# A minibinder for a keratin-associated protein

The surface this binder covers is made largely of strands, where lysines and arginines lie among aromatic, aliphatic and a few acidic side chains. It belongs to keratin-associated protein 9-9-like isoform X1 from Papilio xuthus, and the sequence here may be just one domain. All structures and binding effects below are computed estimates that await experimental confirmation.

Target sequence: MYSYQRYLPILIISMTTMTYILTQEFYVQNVQEDCFAECNGSACVANCTGNNTRAKASGFESVAWSSNPGSVSQCFGIFCKSGCDGVGTACTSSCFGQICRNACFGVKCVSNCTGEGCETVCRGRECTSTCHSDNCIAYCKGPNCTATCLGHKCSSFRDISRDPGDVTIAPSESENRQEAILIH

Starting binder: MSEKEKKFKKRVEEVVKKAKEKGAKVKKKSDNVYLIEKDGRKFLLNDDEKYSKYDLEELEELLK

The binder has 64 residues, and every target residue discussed is numbered 65 or above. Each variant is made from the running best, initially the starting binder, and compared with it.

## The third strand and its neighbours

Is complex formation favoured or disfavoured by R41E+L44Y? Both sit on the binder's third strand. R41 forms a salt bridge with target D159 and touches S161, but lies near the like-charged K141. L44 rests against target E119 and Y139.

It is predicted to be disfavoured. E41 pairs with K141 but sits close to the acidic D159, while Y44 hydrogen-bonds to E119 and touches V121, I137 and Y139. Binder D55 loses its salt bridge to K141. The larger ring or the rearranged charges may cost more than the new contacts return.

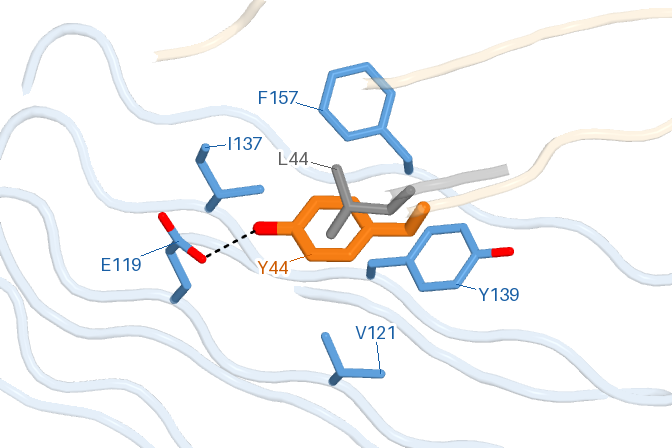
L44Y among target E119, V121, I137, Y139 and F157, with the old side chain gray, the new one orange and the target's residues blue. These views use one predicted model apiece and draw its polar contacts as dashes; some don't hold up in repeat predictions, and the text doesn't count them.

Following F43M+L44I, how does the binder compare with the running best? F43, on the third strand, only grazes target Y139 and K141, while L44 leans on E119 and Y139.

It is predicted to bind far worse, and its position on the target becomes uncertain. Isoleucine branches closer to the backbone than leucine and may fit poorly, or F43 may be needed to support the binder's fold.

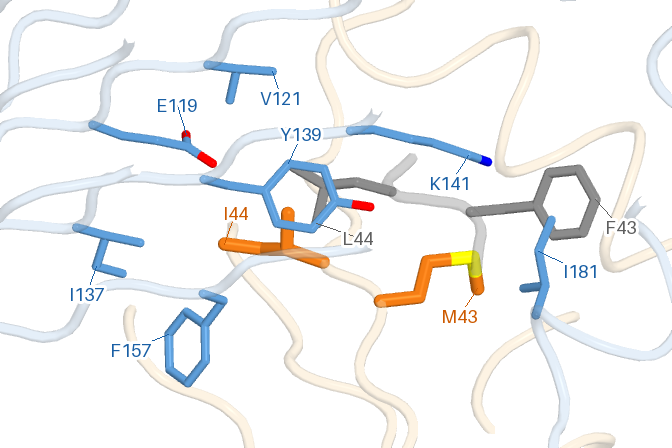
L44I+F43M with nearby target residues, including E119, Y139 and K141.

Does E37L+E58Q make this a weaker binder? E37, on the second strand, has no lasting target contact. E58, on the second helix, forms a salt bridge with target K141.

Yes, much weaker in the prediction, with no reliable placement. Glutamine keeps the size of glutamate but drops its charge, so the lost ion pair is a plausible cause, though E37L may contribute.

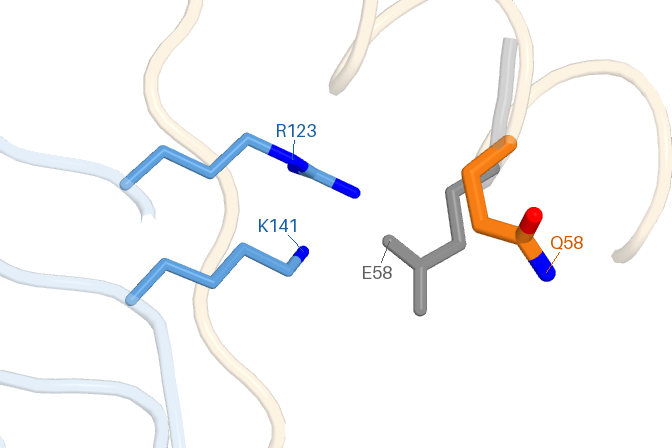
E58Q laid onto the earlier design's pose, beside target R123 and K141.

Does the E37L+K42Y+D55Y variant lose affinity? E37 is away from the contacts, and K42 on the third strand makes a backbone hydrogen bond to target Y139. D55, on the second helix, pairs with target R123 and K141 and hydrogen-bonds to Y139.

Yes, the computed loss is large, and no dependable complex emerges. A bulky, neutral tyrosine cannot reproduce the salt bridges of D55, making that mutation the leading suspect.

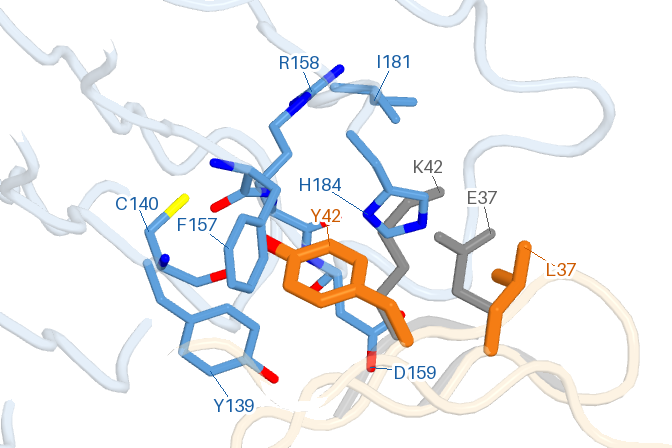
K42Y+E37L laid onto the earlier design's pose, near target Y139, F157, R158 and D159.

## The face of the binder's sheet

Does K29Q+K42R favour or disfavour the complex? K29, on the first strand, touches target I137 and hydrogen-bonds to S155. K42 bonds to Y139 through the backbone.

The complex is strongly disfavoured in the model, and its arrangement is unclear. Arginine keeps both the charge and the backbone of K42, and glutamine can still hydrogen-bond, so the contacts do not explain the size of the loss.

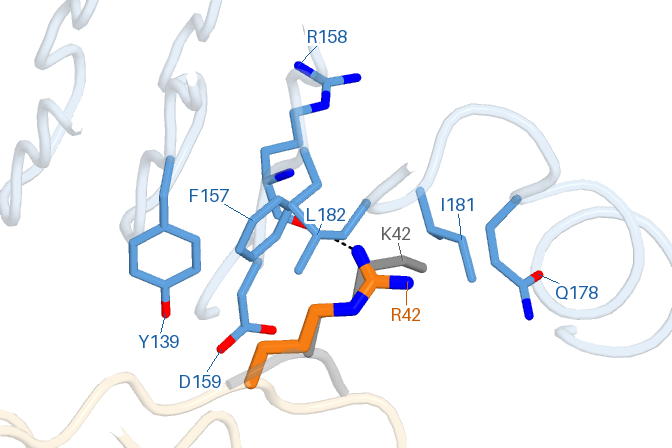
K42R near target Y139, F157, R158 and D159.

How does the binder fare against the running best after K27I+L35F? K27, on the first strand, makes no regular target contact. L35, on the second, lies against target F157.

It is expected to bind worse, and cannot be placed with confidence. Phenylalanine might seem a natural partner for F157, but its ring may be too large here. An effect of K27I remains possible.

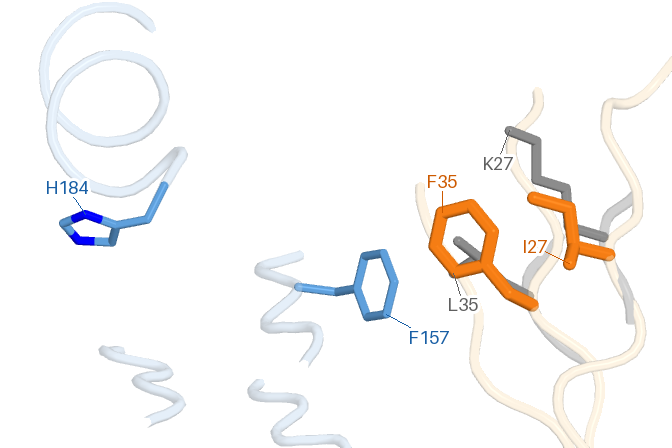
L35F+K27I with target F157 and H184.

## The second helix and the approach to it

Is the binder weaker with K42E+Y51H? K42 has its backbone bond to target Y139. Y51, on the second helix, nestles among target W65, K81, R101 and A103 and hydrogen-bonds to the backbone of S82.

Yes, it is predicted to be weaker, with an unsettled binding position. Histidine is probably too short to fill the tyrosine's site and reach S82, and E42 could add repulsion from target D159.

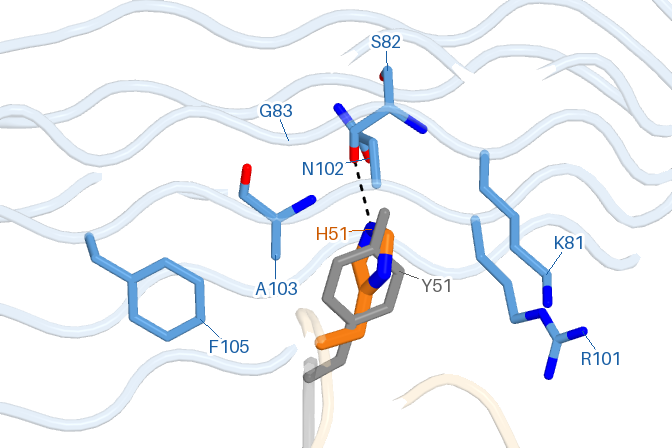
Y51H among target residues including K81, S82, R101 and A103.

Does K27R+L44A cost affinity? K27 has no persistent partner on the target, whereas L44 meets E119 and Y139.

Yes, predicted affinity falls sharply, and the model finds no trustworthy fit. Alanine removes most of the leucine's nonpolar surface and probably leaves a gap beside Y139, although K27R comes with it.

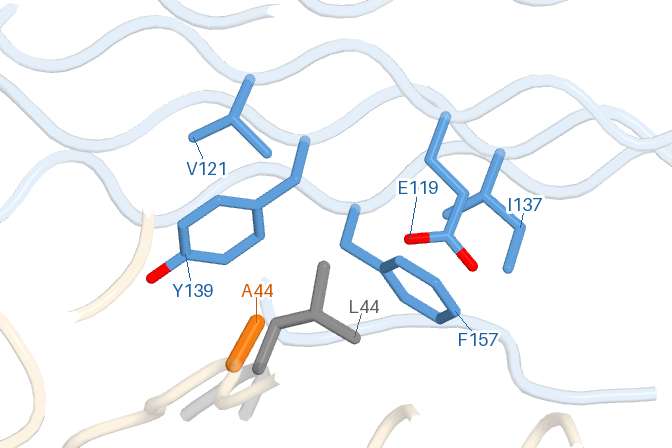
L44A facing target E119, V121, I137, Y139 and F157.

Is binding favoured or disfavoured by N32E+N46K? Both are loop positions in the binder. N32 just brushes target R101, while N46 lies against R101 and hydrogen-bonds to E119.

It is heavily disfavoured in the calculation, which leaves the pose in doubt. Lysine at 46 might attract E119, but it also brings a long, positive side chain up to R101. The glutamate at 32 could be too long or be repelled by E119.

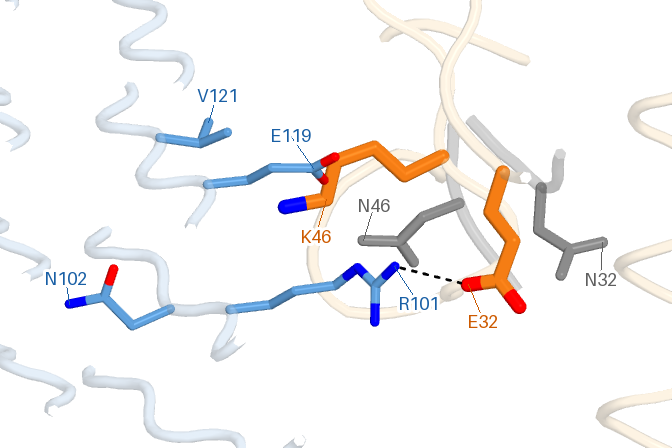
N46K+N32E near target R101, N102, E119 and V121.

With K42I+Y51F, how does binding compare with the running best? K42 contributes its backbone bond to target Y139, and Y51 both fills the site beside R101 and bonds to the S82 backbone.

Modelled binding is far worse, with no well-defined complex. Phenylalanine keeps the ring but lacks the hydroxyl, suggesting that the bond to S82 matters. However, every variant that replaces K42 also loses ground, so the causes cannot be separated.

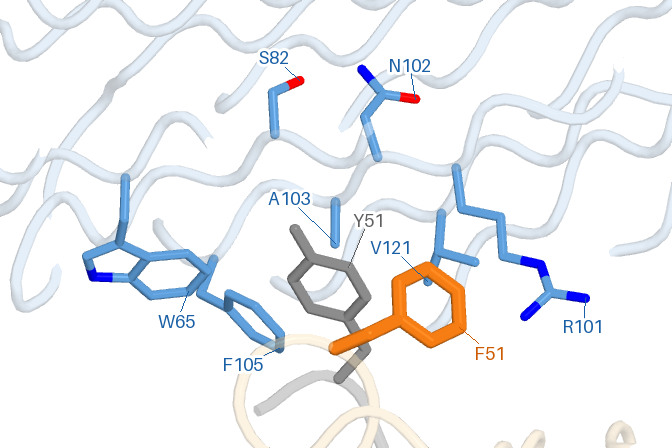
Y51F with target residues including W65, S82, R101, A103 and F105.

## Around target K141 and R162

Does L35I+R41E weaken the binder? L35 touches target F157, and R41 pairs with D159 while sitting close to the positive K141.

No, it is predicted to be stronger, and this variant becomes the running best. I35 keeps the contact with F157. E41 forms salt bridges with K141 and R162, despite the nearby D159, and binder K42 gains a backbone hydrogen bond to K141. An acid plausibly suits this mostly basic patch. Since R41E also appears in the poorer variant with L44Y, its partner mutation seems to matter, and I35 may share the credit.

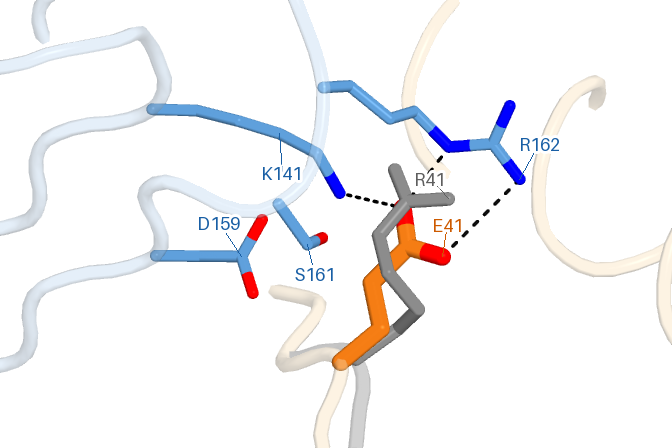
R41E beside target K141, D159, S161 and R162.

Does the K29H+E41N+E58Y variant give up affinity? K29 touches target I137. E41 pairs with K141 and R162, and E58 now pairs with R123, K141 and R162.

Yes, a great deal by the computed estimate, and the binder has no assured position. Removing both acids probably leaves this cluster of positive charges poorly compensated, whatever H29 adds.

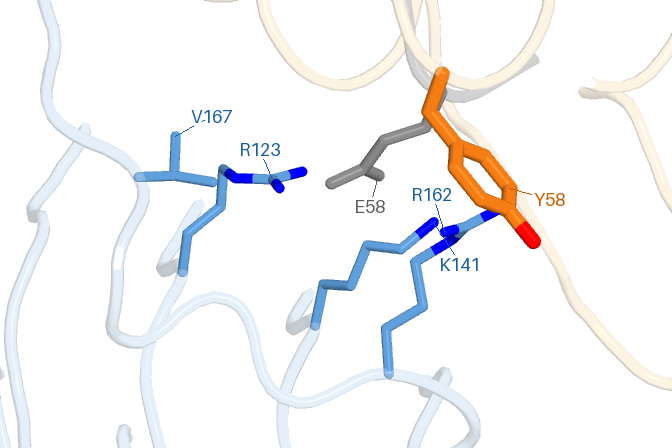
E58Y laid onto the earlier design's pose, with target R123, K141, R162 and V167.

Is the complex favoured or disfavoured by D48E+Y54G+E58K? Loop residue D48 pairs with target K81. Y54, on the second helix, touches F105, R123 and V167 to I169, and hydrogen-bonds to the T168 backbone. E58 faces the basic cluster.

It is predicted to be strongly disfavoured, with no convincing pose. Glycine removes a broad contact surface and tends to destabilise helices, while K58 sets a positive charge among others. Either could overshadow the milder D48E.

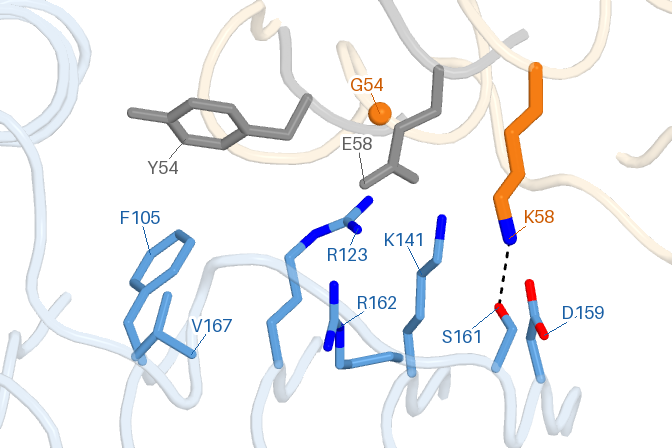
E58K+Y54G with target residues including F105, R123, K141 and R162.

## Around target I137

After K29D+L44F, how does the binder compare with the running best? K29 lies against target I137, and L44 against Y139.

It binds worse in the model. D29 still touches I137 and F44 reaches E119, V121 and Y139, but the binder shifts. Its Y51 gains contact with target K81, while its E41 no longer rests against R162. As with tyrosine, a ring at 44 may nudge the binder out of place, and aspartate is an unlikely match for the nonpolar I137.

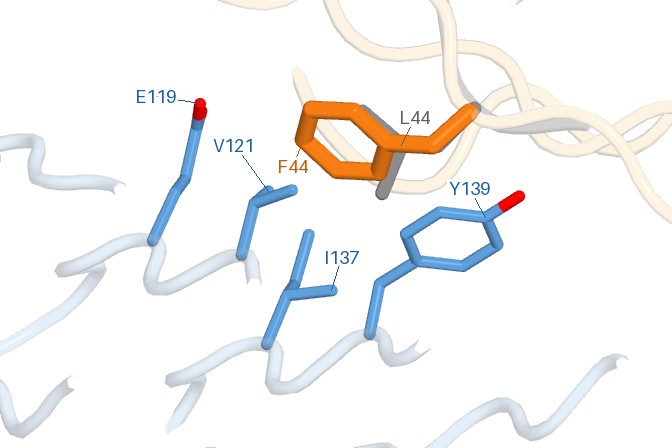
L44F against target E119, V121, I137 and Y139.

Would K29R+F43L make a weaker binder? K29 touches target I137, and F43 makes only glancing contact with Y139 and K141.

Yes, a far weaker one is predicted, and where it sits is uncertain. Arginine's broad charged tip may suit I137 poorly. This is also another large loss involving F43, which hints at a structural role that its target contacts do not reveal.

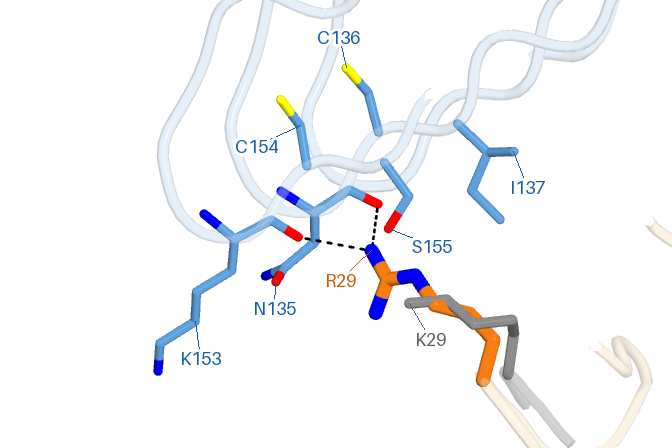
K29R near target residues including I137, K153 and S155.

Is affinity lost with K4R+K29M+K50M? K4, on the first helix, has no stable target contact. K29 meets target I137, and K50, on the second helix, meets W65.

No, predicted affinity rises, and all three mutations pass into the running best. M29 touches both I137 and F157, M50 stays against W65, and R4 skims S172. Binder Y51 gains a hydrogen bond to the R101 backbone but leaves W65, and E41 loses its salt bridge to K141. Methionine offers lysine's reach without the charge, which probably suits these nonpolar partners, though no single mutation can be credited.

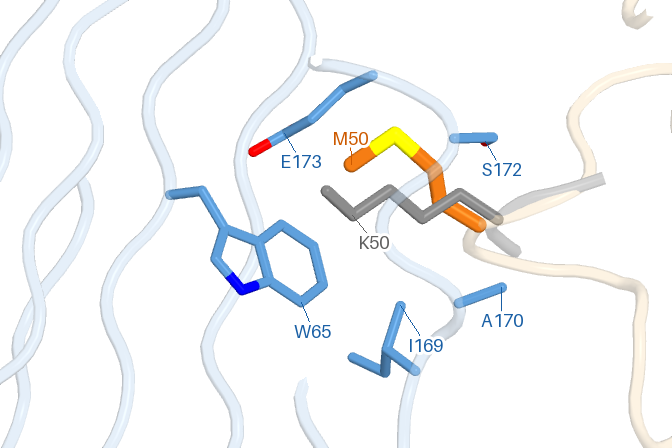
K50M with target W65, I169, A170, S172 and E173.

## Around target F105 and R101

Does E49T+Y54V favour or disfavour complex formation? On the second helix, E49 has no consistent target contact. Y54 spans target F105 and V167 to I169, with hydrogen bonds to the backbones of T168 and I169.

Formation is strongly disfavoured in the prediction, and the placement is unreliable. Valine, like glycine, lacks the tyrosine's reach and hydroxyl. Both new residues also branch near the backbone, which may weaken the helix.

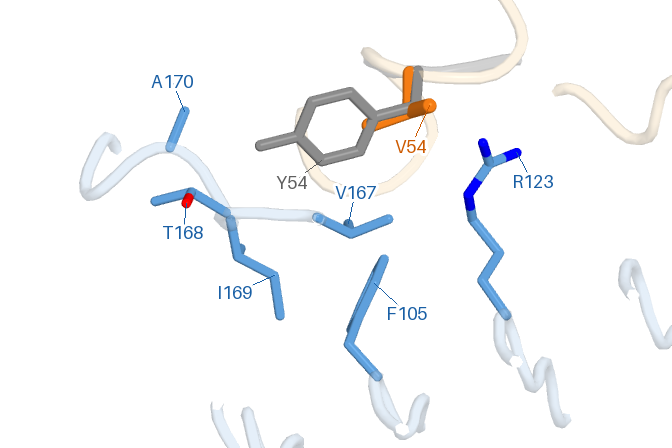
Y54V laid onto the earlier design's pose, near target F105, R123 and V167 to A170.

Following N32D+V33T, how does the binder compare with the running best? Loop residue N32 lightly contacts target R101, and V33, on the second strand, rests against E119.

It is predicted to bind better and becomes the running best. D32 forms a salt bridge with R101, although it lies near E119, and T33 hydrogen-bonds to E119. Elsewhere, binder R4 pairs with target E179 and touches I183, K42 meets F157, and Y54 loses its bond to T168 and its contact with I169. Both mutations preserve size while matching a charged neighbour, which probably explains the gain. The earlier, longer E32 comes with N46K, so it is no clean comparison.

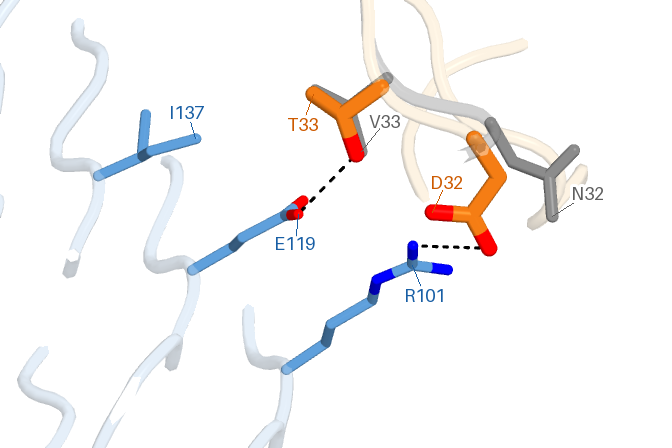
V33T+N32D with target R101, E119 and I137.

## What this target wants

The best design overall carries K4R+K29M+N32D+V33T+L35I+R41E+K50M. It is predicted to bind far better than the starting binder, with a confidently modelled interface.

Final binder: MSEREKKFKKRVEEVVKKAKEKGAKVKKMSDDTYIIEKDGEKFLLNDDEMYSKYDLEELEELLK

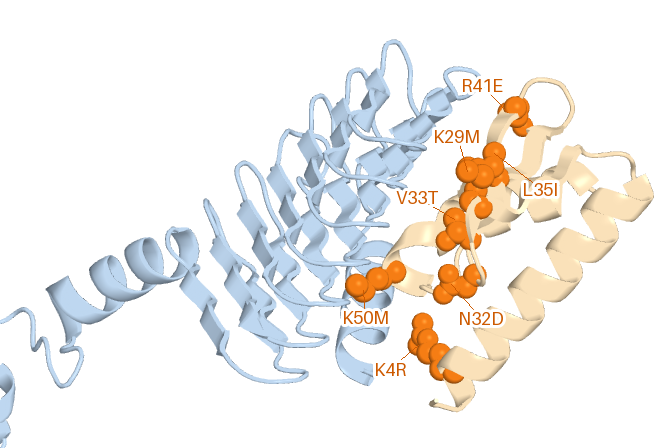
The whole final complex, with the target pale blue, the binder pale orange and side chains that differ from the start as orange spheres.

The predictions favour acids facing the target's basic residues: binder D32, D47 and D48 around R101 and K81, and E41, D55 and E58 around R123, K141 and R162. The target's own acids are met by small hydrogen-bonding residues, T33 and N46 at E119, and by R4 at E179.

Along the binder's sheet, they favour medium-sized nonpolar side chains: M29 and I35 over target I137 and F157, and L44 against V121 and Y139. K42 ties the third strand to the target through backbone hydrogen bonds. On the second helix, M50 ends up against target K81, and Y51 and Y54 each supply a ring and hydrogen bonding, Y51 at R101 and S82, and Y54 at F105 and R177.

The predictions argue against neutralising or reversing the interface acids, shrinking either tyrosine, putting lysine at 46, using rings at 35 or 44, and trimming or rebranching L44. K42 and F43 also seem best left alone. Because every variant combines mutations, each of these preferences remains an inference.